Fitting an antibody to a DUF465 protein

A lone histidine sits at one end of this site on a DUF465 domain-containing protein, the only aromatic ring on a mostly helical surface of charged, polar and aliphatic side chains. The binder facing it is an antibody Fv. Every structure and binding effect described here is computed, and none is measured.

Target: MSHTPHELAADFPEYAEKIQALKLSDAHFAKLSEAYHEVNRQVHRAETDVEPTGDAEIEALRRERVRLKDELFAILSK

Starting design: VH: QVQLVQSGAEVKKPGASVKVSCKASGYTYYSKKAVWVRQAPGQGLEWMGDLKLEDGSTFYSENFKGRVTMTRDTSTSTVYMELSSLRSEDTAVYYCARFIPYLFTPTHWGQGTLVTVSS VL: DIQMTQSPSSLSASVGDRVTITCQASQDISRFLSWYQQKPGKAPKLLIYYADNLRDGVPSRFSGSGSGQDYTLTISSLQPEDFATYYCLQVDDLPYTFGQGTKLEIK

Predicted structure:
Amino acid sequence: MSHTPHELAADFPEYAEKIQALKLSDAHFAKLSEAYHEVNRQVHRAETDVEPTGDAEIEALRRERVRLKDELFAILSK
Amino acid sequence: QVQLVQSGAEVKKPGASVKVSCKASGYTYYSKKAVWVRQAPGQGLEWMGDLKLEDGSTFYSENFKGRVTMTRDTSTSTVYMELSSLRSEDTAVYYCARFIPYLFTPTHWGQGTLVTVSS
Amino acid sequence: DIQMTQSPSSLSASVGDRVTITCQASQDISRFLSWYQQKPGKAPKLLIYYADNLRDGVPSRFSGSGSGQDYTLTISSLQPEDFATYYCLQVDDLPYTFGQGTKLEIK
């Protein structure tokens, strides 16, 4: 695997075990987690000039990343 | 800035096949899969299937089982939908769209391709 | 398959009215629902994604709400350009399914 499987766990280290459990047992959480991984990947590609991206598009990606992170935290903190 | 341009209208006889193309231009790194949706005259929208852009794998609606094939040509940024054994009920506008995973929905749509099936 | 039931099938309203359209899913779809506007001869246009997120460029008079099985699209002050048919789409599970549509006519 060329990508780190622990991006969400790095953001929420105190929830690492819960993250792994939810990814396996909760389809809703798994979908949100996968979306978070994908938007992180897209932001990284845009920020490293792998793909051409305008400033407005990068900001939209970052906004979606924040939204997903907040949603995931709301689930984890219950 | 993503634009999806579909092939032109087609008239077919029952029993024939049709192949609709959908070419993407502009920046496409947001999308993960192509989606095909159709709309019969005066009717609602009907999902037909998905094609993953990275590996070409597909998932088809049971309503089209055995009659639909979706393919891609990565060198031209084009996806195709082929529907065989056409019936008059297949008269519809056929749309392609790109599904954006972190928006959880199709976002960019082609202009539509009218396929008319008549004797 | 998840069935999406949209209400009403059609309605007429005046400029300035508040309009609500509902979709009910046959099972919990975990907010994986979007709303589309479609004008005659045009492709669908995304308004709302993940139940309540407004697509960039869509006027703020459009809003979405709901969870579980029940979802609502609201237009807070109807404008003449809002004449269209509206569809919900669930993307929680394959096959993806649309509601049957709501035709909105301006008086």

Numbering runs sequentially along each chain. Binder residues carry a VH or VL label, and unlabelled residues are the target's. At the start, VL surrounds that histidine, H28, while VH CDR3 lies across the helices and VH CDR1 reaches the loop around E51. Each variant is compared with its parent, the best design so far.

The predicted effect of VH L103V on binding is strongly detrimental. The leucine rests against E64, whereas the shorter valine makes no lasting contact. VH Y29 also loses a backbone hydrogen bond to Q42, and VH Y30 leaves L61, suggesting a wider shift in fit.

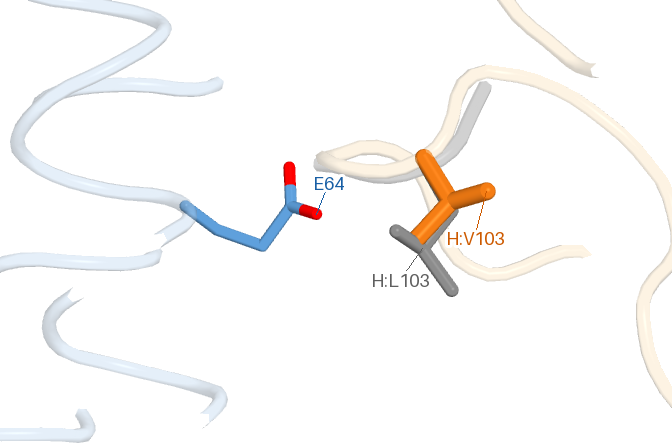
VH L103V beside E64, with the old side chain in gray, the new one in orange and the target in blue. These views use one predicted model apiece and draw its polar contacts as dashes; only those that persist from model to model count as bonds in the text.

Consider VH Y29R. Relative to the parent, predicted affinity is raised. Arginine keeps the tyrosine's hydrogen bonds to Q42 and T53, adds another to Q42, lies against E51 and forms a salt bridge with E57. A positive charge plausibly suits this acidic corner, and the variant becomes the parent.

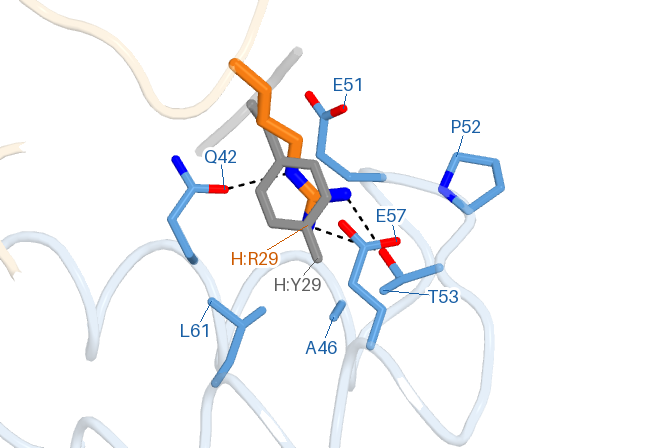
VH Y29R among Q42, E51, T53 and E57.

Once VH L103I and VH F104N are introduced, the antibody is expected to bind far more weakly. No reliable pose emerges, so the new contacts are unknown. The phenylalanine normally covers L32, A35 and L68, an oily patch that asparagine should suit poorly, but either mutation could be responsible.

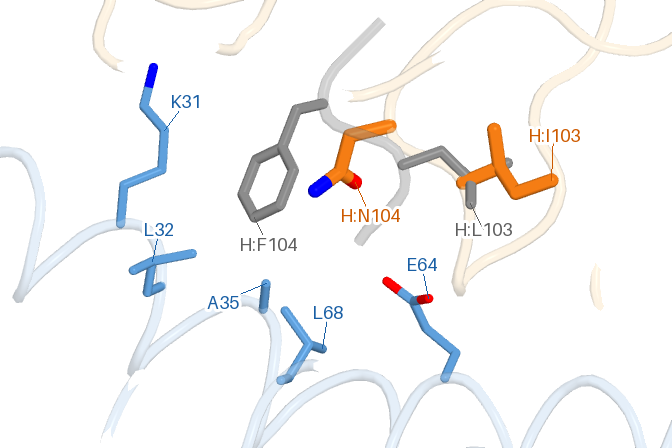
VH L103I and VH F104N near L32, A35, E64 and L68.

Carrying VH L103V and VL D93S, the binder forms a modelled interaction much weaker than the parent's, and its placement is again uncertain. VL D93 has no stable target contact to lose, and the valine is already costly alone, making it the likelier cause.

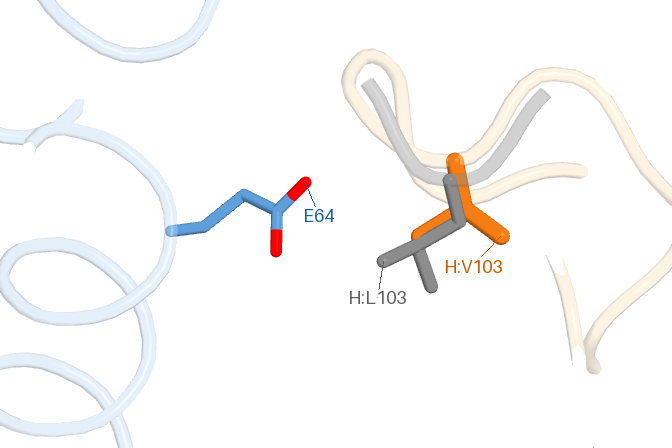
VH L103V next to E64.

The computed effect of VH Y102W with VL S30N is favorable. The larger tryptophan ring keeps V39, L61 and E64 and trades A35 for E38 and Q42, while its backbone hydrogen-bonds to R67. VL N30 touches H28 just as the serine does. VH L103 loses contact with E64 here, so that leucine may matter more for loop shape than for direct packing. Both mutations carry forward.

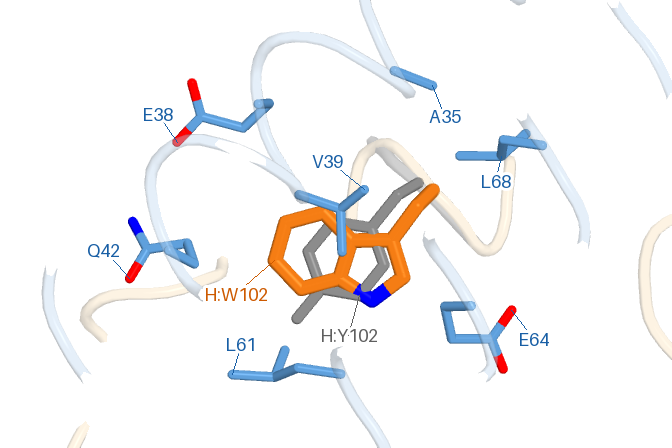
VH Y102W among A35, E38, V39, Q42, L61 and E64.

Consider VL N30F with VL F32S. Predicted affinity is lowered. VL F30 still meets H28, but serine gives up the contacts VL F32 makes with H28, K31 and L32. A ring added two positions away apparently cannot replace the one removed.

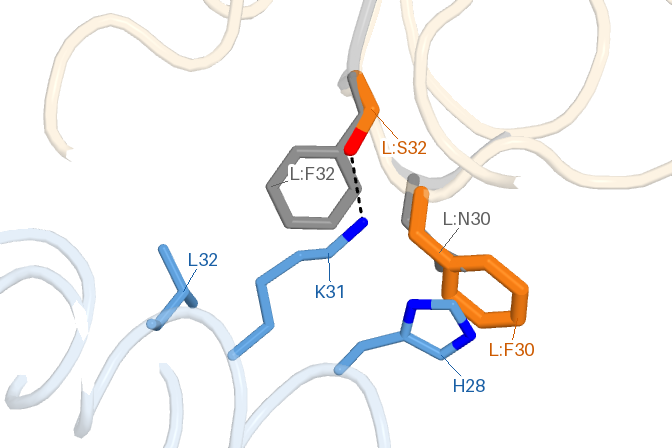
VL N30F and VL F32S beside H28, K31 and L32.

Once VH R29Y is introduced, the modelled binder is neither appreciably tighter nor weaker. Tyrosine stays against E51 but lacks the arginine's hydrogen bonds to Q42 and T53 and its salt bridge, which in this parent is with E51. The contacts do not explain why the arginine's earlier advantage has faded. The parent keeps VH R29.

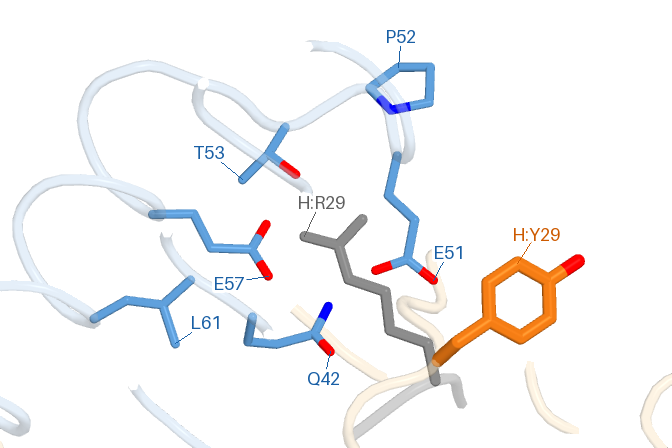
VH R29Y near Q42, E51, T53 and E57.

Carrying VH Y27R and VH R29Y, the binder is predicted to interact more strongly than the parent. Where VH Y27 only grazes E51, arginine forms salt bridges with both E51 and E57, hydrogen-bonds to the P52 backbone and lies against T53. VH Y29 settles against Q42, R45 and E51, with a hydrogen bond to E51 replacing the salt bridge. Since VH R29Y alone is neutral, the gain probably comes from the new arginine. This variant becomes the parent.

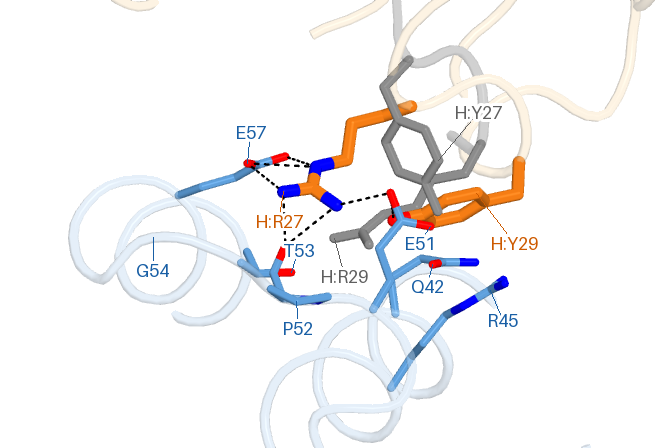
VH Y27R and VH R29Y among Q42, R45, E51, P52, T53 and E57.

The effect of VL Y49K on predicted binding is severely detrimental. This framework tyrosine both presses against E64 and hydrogen-bonds to it. Lysine makes a salt bridge with E64 but brings its charge close to R67. Repulsion and the lost ring likely outweigh the new pairing.

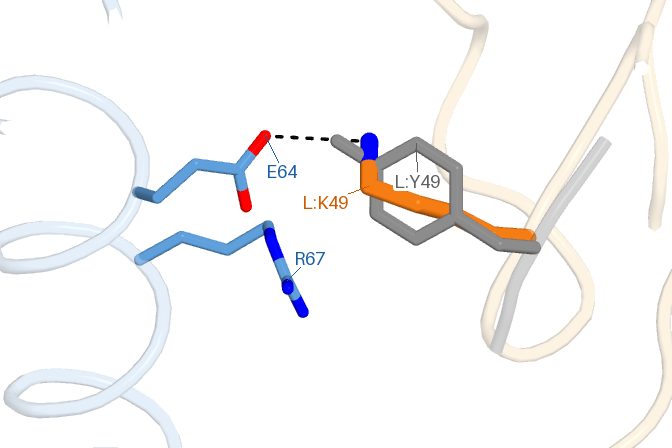
VL Y49K beside E64 and R67.

Consider VL F32D with VL N53W. Computed affinity falls sharply. The tryptophan extends the asparagine's contact with R67 to L68 and E71. The aspartate exchanges packing against H28, K31 and L32 for a salt bridge with K31, while VL D92 loses its own salt bridge and hydrogen bond to that lysine. The new charge may simply displace an existing partner at the cost of a ring.

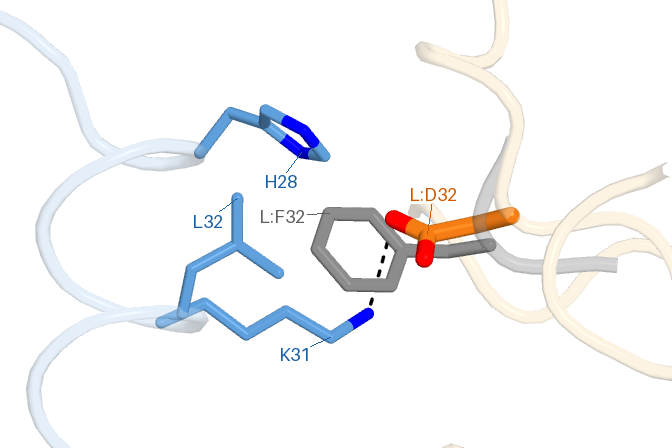
VL F32D beside H28, K31 and L32.

Once VH R27N and VL Y50S are introduced, the antibody becomes a much weaker predicted binder. Asparagine reduces the arginine's network to a hydrogen bond with E57. Serine merely brushes R67, dropping the tyrosine's hydrogen bonds to H28 and E71 and its packing against L32 and E71. Both ends of the interface suffer, so the cost cannot be divided.

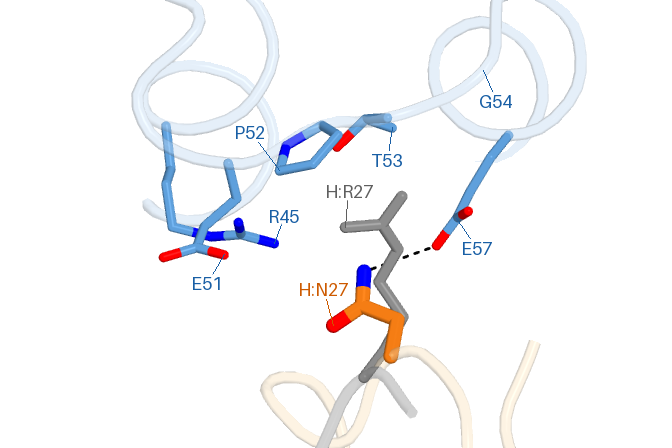
VH R27N near E51, P52, T53 and E57.

Carrying VH W102Y, the binder forms a weaker modelled interaction than the parent. Tyrosine regains A35 and keeps E38, V39, L61 and E64, but loses Q42 and the backbone hydrogen bond to R67. With VL N30 unchanged, this reversal shows that the tryptophan itself contributes, probably by spanning the helices more fully.

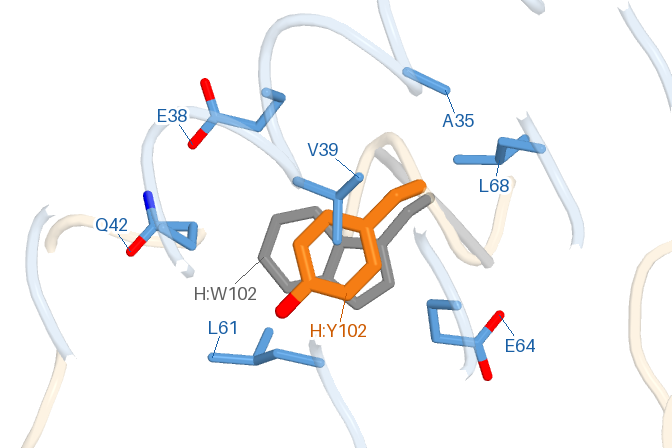
VH W102Y among A35, E38, V39, Q42, L61 and E64.

The expected effect of VL R31K with VL F32S is detrimental. Lysine, like the arginine, only skims E71, while serine retains just a trace of the phenylalanine's contact with H28. The missing ring looks like the main cost.

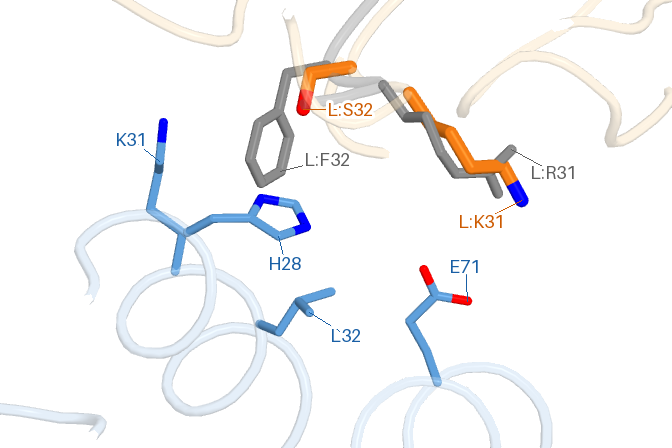
VL R31K and VL F32S near H28, K31, L32 and E71.

Consider VH R27L. Predicted affinity is lower than the parent's. Leucine cannot pair with E51 or E57, nor hydrogen-bond through its side chain to P52, and it finds no lasting contact instead. This pocket appears to reward charge and reach.

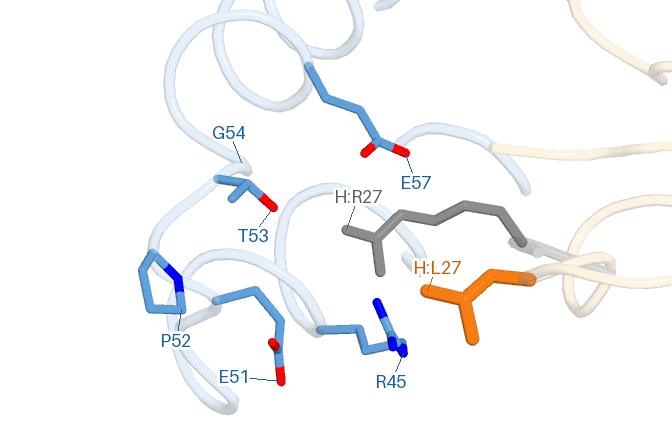
VH R27L near E51, P52, T53 and E57.

Once VH F104V is introduced, computed binding becomes far weaker. Valine touches K31 but leaves L32, A35 and L68, and VL Y50 loses its hydrogen bond to E71. Being hydrophobic seems insufficient here without the size to cover the patch.

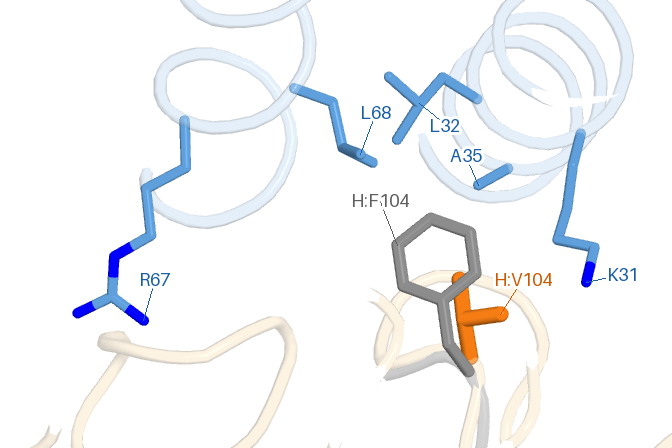
VH F104V among K31, L32, A35 and L68.

Carrying VL F32W, the binder is predicted to hold the target much more weakly than the parent does. Tryptophan keeps H28, K31 and L32 and even adds a hydrogen bond to H28, so local contacts do not explain the result. Across the interface, VH R27 leaves T53 and VH Y29 no longer lies against E51, hinting that the bigger ring shifts the whole antibody.

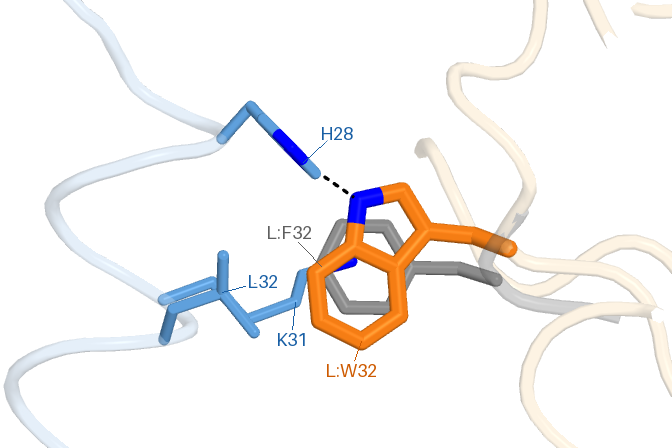
VL F32W beside H28, K31 and L32.

The modelled effect of VL R31E with VL F32E is detrimental. VL E31 loses the arginine's faint contact with E71. VL E32 hydrogen-bonds to H28 and forms a salt bridge with K31 but gives up L32, while VH F104 slips off L68. New polar bonds again seem a poor trade for nonpolar packing.

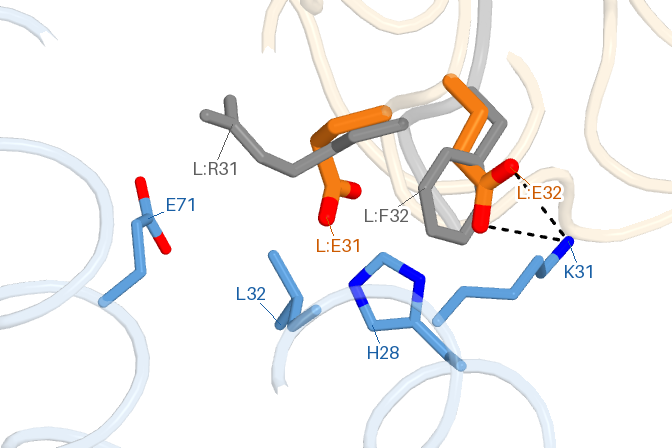
VL R31E and VL F32E near H28, K31, L32 and E71.

The best design overall carries VH Y27R, VH Y102W and VL S30N, with VH position 29 back at tyrosine. It is predicted to bind far better than the starting design, with a confidently modelled interface.

Final design: VH: QVQLVQSGAEVKKPGASVKVSCKASGRTYYSKKAVWVRQAPGQGLEWMGDLKLEDGSTFYSENFKGRVTMTRDTSTSTVYMELSSLRSEDTAVYYCARFIPWLFTPTHWGQGTLVTVSS VL: DIQMTQSPSSLSASVGDRVTITCQASQDINRFLSWYQQKPGKAPKLLIYYADNLRDGVPSRFSGSGSGQDYTLTISSLQPEDFATYYCLQVDDLPYTFGQGTKLEIK

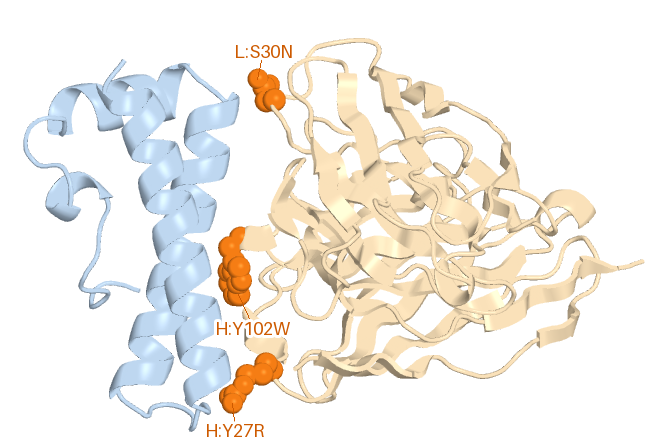
The final complex, with the target in pale blue, the binder in pale orange and the side chains changed by VH Y27R, VH Y102W and VL S30N as orange spheres.

For this target, the predictions favor a positive charge at the acidic end and well-fitted rings along the helices. Arginine at VH 27 pairs with E51 and E57, with tyrosine serving beside it at VH 29. Tryptophan at VH 102 reaches from E38 and Q42 across to L61 and E64, and phenylalanine at VH 104 covers L32, A35 and L68. Leucine is preferred between them at VH 103. In VL, they favor phenylalanine at position 32 against H28 and tyrosine at position 49 against E64. Tyrosine at VL 50 also looks worth keeping, though neither its contribution nor that of VL N30 is isolated.

The predictions disfavor shrinking these rings, enlarging VL F32, placing a beta-branched residue at VH 103 or putting lysine at VL 49 near R67. A new salt bridge accompanies gains around E51 and E57, but every variant that trades a VL ring for one is predicted to bind more weakly.